Engineer: The target is the BREX-3 system P-loop-containing protein BrxF, possibly just one domain of it: MVNLDDLIRVSRDNHYKLLTLVGDNPAKVDEITAYLEDKDWEVYDVEENVLDLIEDIPEGKIYLRIGDKIKKWVNTLGDRIVLTNTSILCSPELDKITPLGAFKYLMRGSREAVLFLDARIRDNKAIYSRPGRDDYCEMDLSEVISEQIDNVIIGGDD

The starting nanobody, numbered sequentially along its chain, is: QVQLVESGGGLVQSGDSLRLSCTASGRSIRRFDLGWYRQAPGKRRELVADINLLYRKTYADSVKGRFTISRDNTKDTVYLQMNSLKPEDTAVYYCNAESLATGEEYWGKGTQVTVSS

The two are predicted to dock like this:
């Protein structure tokens, strides 16, 4: 079991400040999100924001425009952010940019994030979906601080 | 909760067109993958067409080129335009909404389409 505030502190000292919490645990996602929101972290539903970004793009041109729109959107975000519902970024329609691809390189200096990833950890990678599905992707975790979400606790003794 | 209500079915002749509509209530459809399925008497329910939340469309081979799926998220409605109808298209057509993120899945009660020769 690992304390969330300790993970954030370690992530803040990393070059890429993208604390990546991996696993399918909606209750834990809600608990951590509420805690961070109470600490004035800004919560962004990535699926909702991506759908807003593509609302006025012609259907056949989404893959051409979405990368630039995501980058511009991320550059408008605050310094302490929570990124939820990120799996949409594994979609082939979005050029399979992936949650780590979309956010990692922008989370440095004063900007930091907690990112939830509905995936499983294997060999220092996050694996989303299953082989044979068109949204299957593997994401390298070696440059970010990551943890199995089930191991994360809020408010430790001592 | 989401309720799905299909409309636009009926009795038509071979070669005719029909437009099916499925309107959702309770929540917005924008975060759902949407689909049309059909079931003829004595047969398994089969996918006809789907359209995901990013507008990617898939069609059964038997309807490709004749049927068109579309969605209007502002009206919470998914459509199936059925052209060049054949007797083999006779079935009850069901609307489906599914969220892969949450695992939620909803079905309409269906609308009958009958194509006579």

Analyst: All structures and binding effects here are model predictions, not experimental findings.

Engineer: Could R to G at position 30 in CDR1 boost the binder's predicted affinity?

Analyst: No, it likely reduces binding sharply. R30 forms salt bridges with the target's E48 and D52 and rests against L51, all helical residues. Glycine has no side chain to do either job, which may be why no reliable pose emerges.

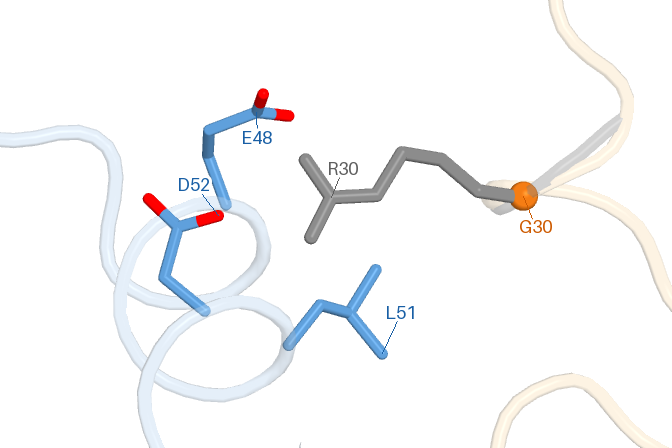
R to G at position 30, overlaid on the earlier pose near E48, L51 and D52, with the old side chain gray, the new residue orange and target residues blue. These views use one predicted model apiece and draw its polar contacts as dashes; the discussion ignores those that don't recur across predictions.

Engineer: Would the binder be expected to bind better or worse after N to K at position 52 in CDR2?

Analyst: Far worse, by prediction. N52 hydrogen-bonds to E93 in a target loop, and with lysine the placement becomes uncertain. Lysine's charge suits glutamate, so its extra length may be the problem.

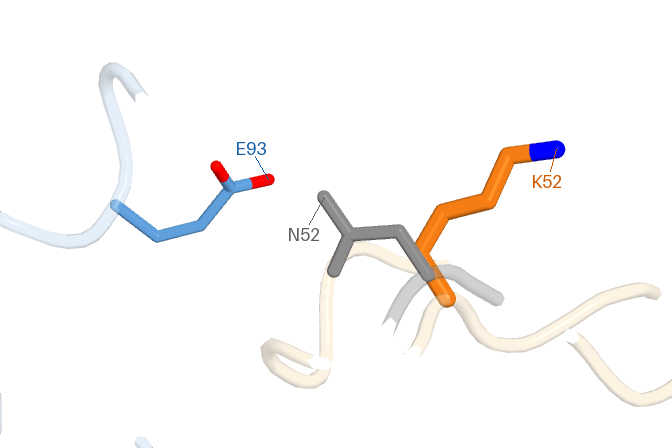
N to K at position 52, with target E93.

Engineer: Tell me if A to S at position 101 in CDR3 compromises modelled binding.

Analyst: It doesn't; it is predicted to strengthen it. Alanine has no stable contact, whereas serine hydrogen-bonds to the target's E47, apparently adding a polar link with little extra bulk. This design becomes the incumbent.

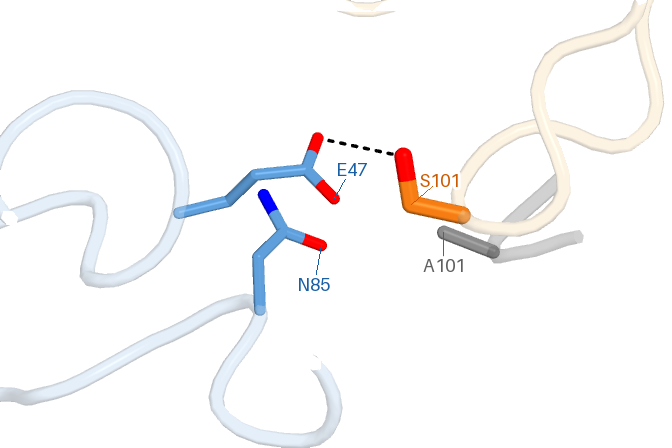
A to S at position 101, with target E47 and N85.

Engineer: Could R to S at position 30 plus R to L at 31 raise predicted affinity?

Analyst: No, it likely falls steeply. Besides R30's contacts, this gives up R31's salt bridges to the target's D45, E47 and E48, and no dependable pose remains. Neither replacement offers a positive charge to that acidic patch, though their separate costs are unknown.

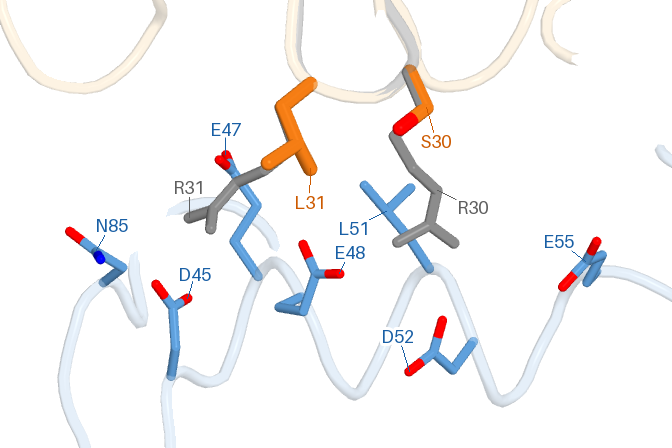
R to S at 30 and R to L at 31, overlaid on the earlier pose near target D45, E47, E48, L51 and D52.

Engineer: Is predicted binding better or worse after L to I at position 53 in CDR2?

Analyst: Neither, it should be similar. Leucine lies against the target's E47, L51 and I88. Isoleucine, equally large and nonpolar, keeps the first two, seemingly enough. The incumbent stays.

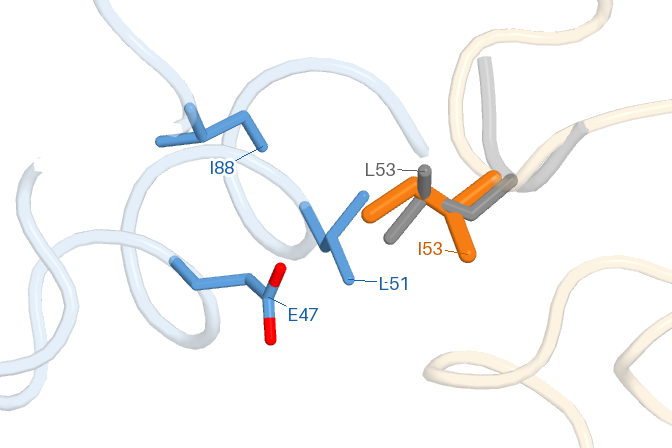
L to I at position 53, with target E47, L51 and I88.

Engineer: Tell me if L to F at position 54 with R to L at 56 compromises modelled binding.

Analyst: Yes, severely, the prediction says. In CDR2, L54 nestles against the target's I88, E93 and L94, while R56 pairs with E93 and D134. The variant has no trustworthy pose. Crowding by the ring, the lost charge or both could be responsible.

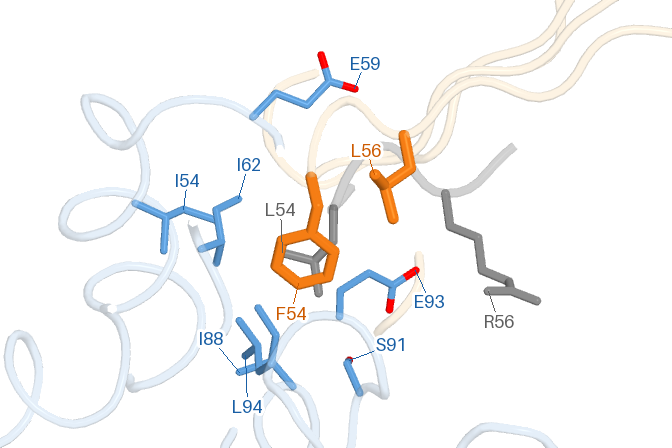
L to F at 54 and R to L at 56, with target residues including I88, E93 and L94.

Engineer: Could E to W at position 98 in CDR3 improve predicted affinity?

Analyst: No, it likely reduces binding. Neither side chain holds a contact with the target here, so the contacts don't explain the drop.

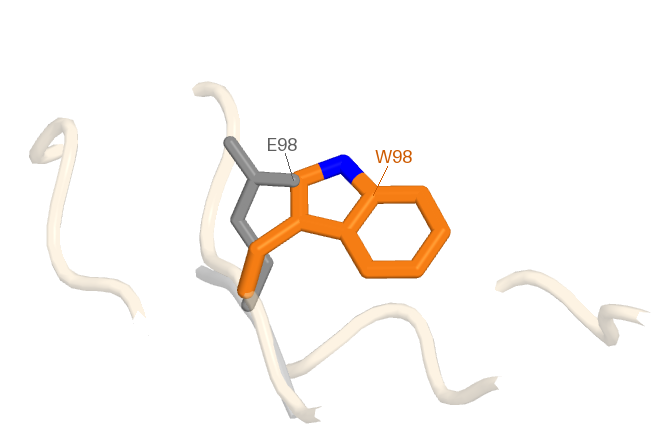
E to W at position 98, with no target residue close enough to draw.

Engineer: Would you expect better or worse binding after L to A at position 53 and L to Y at 54?

Analyst: Much worse, going by the prediction, and the pose is uncertain. Together these leucines cover the target's nonpolar L51, I88 and L94. Shrinking one may leave a gap, while enlarging the other may crowd the surface.

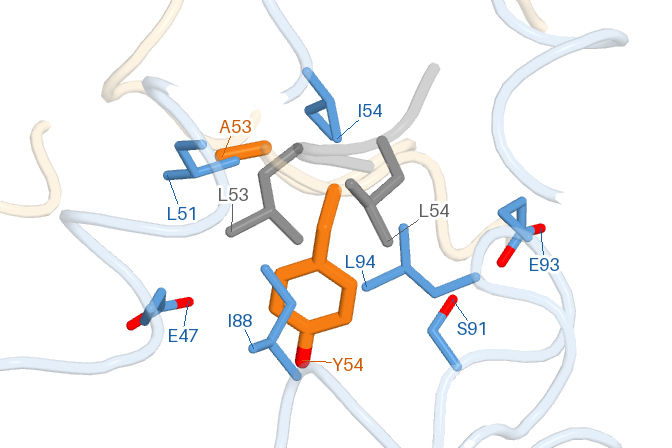
L to A at 53 and L to Y at 54, with target residues including L51, I88 and L94.

Engineer: Tell me if L to R at position 53 with E to D at 105 compromises modelled binding.

Analyst: Yes, predicted binding is compromised, with no convincing pose. E105 in CDR3 has no lasting target contact, whereas L53 touches the target's L51 and I88. A charge on that greasy patch is the likelier culprit, but neither mutation is isolated.

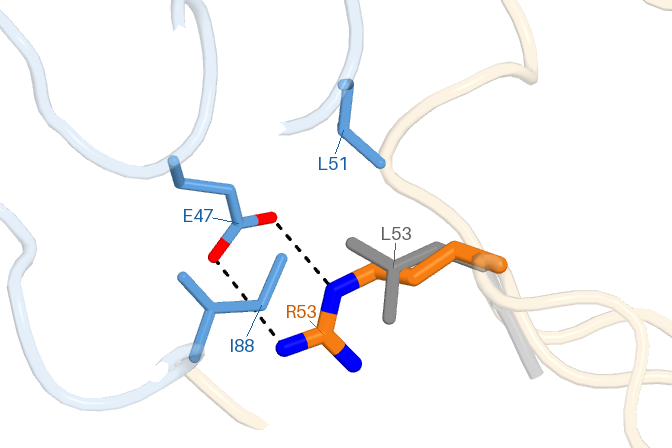
L to R at position 53, with target E47, L51 and I88.

Engineer: Could K to R at position 57 and G to K at 103 boost predicted affinity?

Analyst: Yes, they likely boost it greatly. In the incumbent, neither position holds a steady contact, although K57 reaches the target's E59 in the starting design. Now R57 in CDR2 forms a salt bridge with E59, and K103 in CDR3 forms one with the target's D118. The binder's L100 also settles against I88. Both long, basic side chains find acidic partners, so the credit can't be divided. This is the new incumbent.

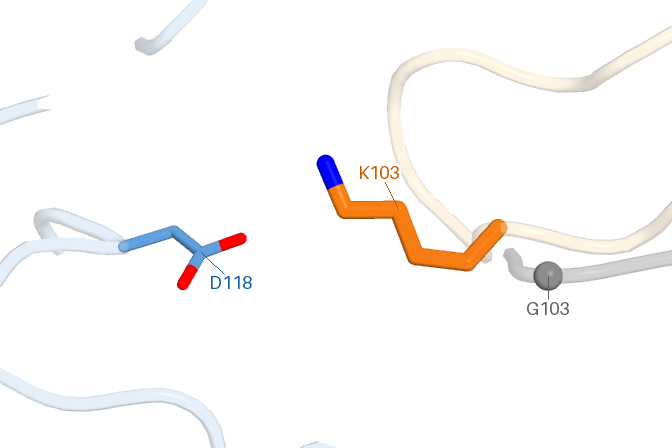
G to K at position 103, with target D118.

Engineer: Is modelled binding better or worse after F to L at position 32 and L to M at 53?

Analyst: Neither, it should be about level. Position 32 in CDR1 makes no consistent contact either way. Methionine keeps the packing on the target's E47 and L51 but misses I88, while the binder's L100 picks up S87. The incumbent stands.

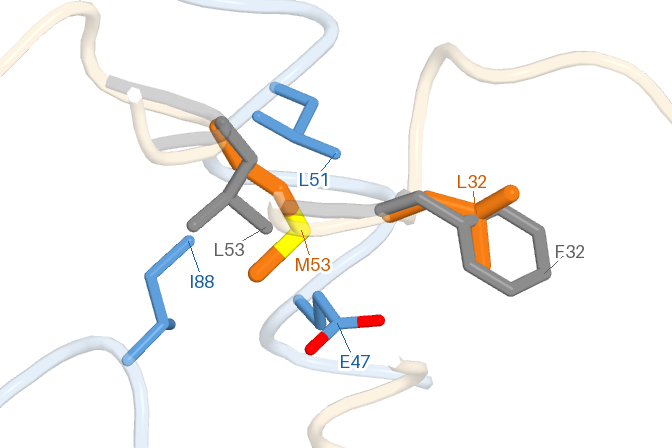
F to L at 32 and L to M at 53, with target E47, L51 and I88.

Engineer: Tell me if L to V at position 53 with S to A at 101 compromises predicted binding.

Analyst: Yes, it is expected to weaken. The shorter valine reaches only the target's L51. S101 rests on the target's N85, whereas alanine merely grazes N85 and E47. Elsewhere, R30 and R31 lose their bridges to target E48, and K103 its bridge to D118. New contacts, including R30 with target E55, apparently don't compensate.

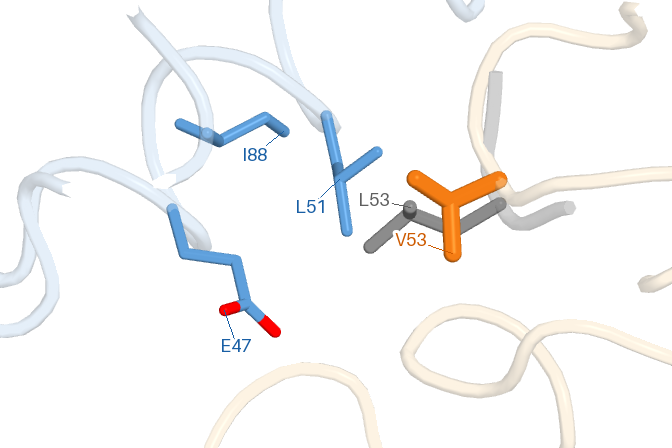
L to V at position 53, with target E47, L51 and I88.

Engineer: Could R to Y at position 31 increase predicted affinity?

Analyst: No, it likely lowers it. Tyrosine leans on the target's L51 but cannot replace arginine's salt bridges to D45, E47 and E48. Neighbouring R30 also trades its E48 bridge for a hydrogen bond to L51's backbone. This single mutation suggests that position 31 needs its charge.

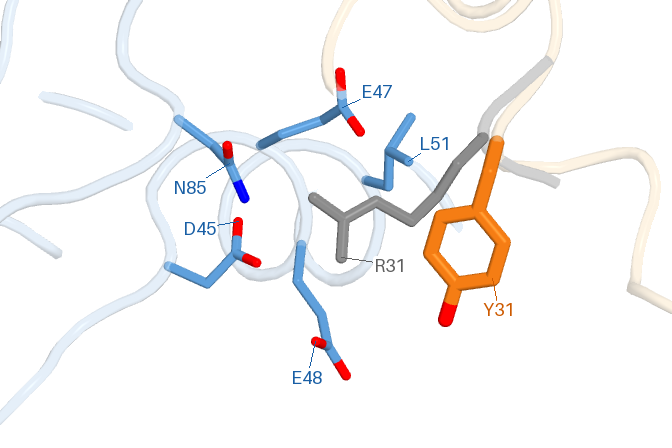
R to Y at position 31, with target residues including D45, E47, E48 and L51.

Engineer: Would the binder be expected to bind better or worse after L to M at position 53 with E to W at 98?

Analyst: Better, by prediction. M53 keeps all of leucine's contacts, and W98, unlike glutamate, packs against R130 in a target loop, a plausible fit between an aromatic ring and arginine. The binder's D33 gains a salt bridge to R130, while its D50 and framework Y37 engage the target's R133. R56 loses its bridge to E93. Neither mutation brought a gain in its earlier design, so the benefit seems to depend on context. Both join the incumbent.

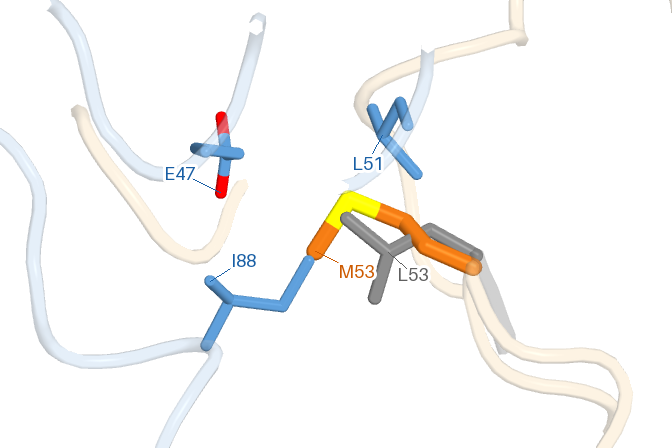
L to M at position 53, with target E47, L51 and I88.

Engineer: Tell me if W to P at position 98 compromises modelled binding.

Analyst: Yes, it is predicted to suffer. Proline loses the contact with the target's R130, and the binder's Y37 and D50 let go of R133. Tryptophan may support that edge of the interface in this design, though proline could also distort CDR3. W98 stays.

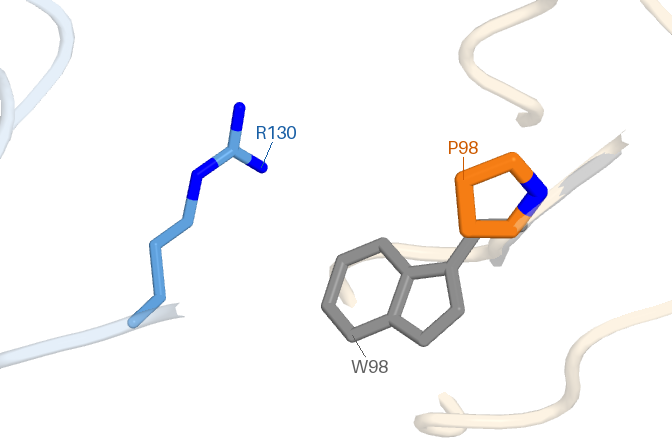
W to P at position 98, with target R130.

Engineer: Which design is best overall?

Analyst: The incumbent, carrying L to M at 53, K to R at 57, E to W at 98, A to S at 101 and G to K at 103. It is predicted to bind far better than the start, with a confidently modelled interface: QVQLVESGGGLVQSGDSLRLSCTASGRSIRRFDLGWYRQAPGKRRELVADINMLYRRTYADSVKGRFTISRDNTKDTVYLQMNSLKPEDTAVYYCNAWSLSTKEEYWGKGTQVTVSS

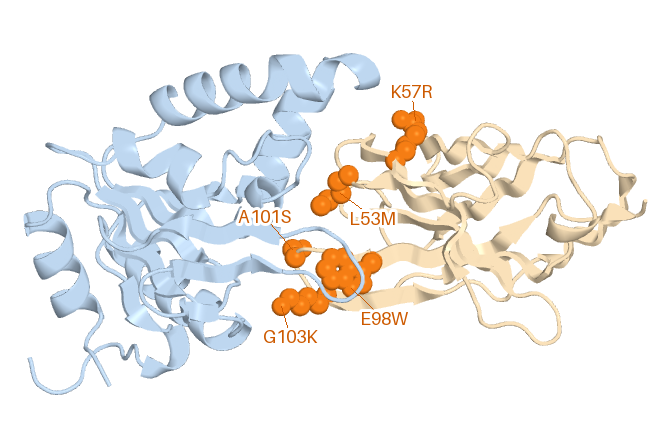
The final complex, with the target pale blue, the binder pale orange and side chains that differ from the start as orange spheres.

Engineer: What does this target want from a binder?

Analyst: The predictions favor basic side chains around a nonpolar centre. Binder arginines at 30 and 31 meet the target's D45, E47, D52 and E55, while R56, R57 and K103 reach its D134, E59, and D24 and D118, respectively. In the centre, leucine-sized or methionine side chains at 53, with leucines at 54 and 100, cover the target's L51, I88 and L94. Small polar residues suit 52 and 101, hydrogen-bonding to target E93 and E47. In the final context, W98, D33, Y37 and D50 engage the target's R130 and R133.

The predictions argue against removing the CDR1 arginines, or placing lysine at 52 or proline at 98. Small or charged residues at 53 and aromatics at 54 also look unfavorable, though they appear only alongside other mutations.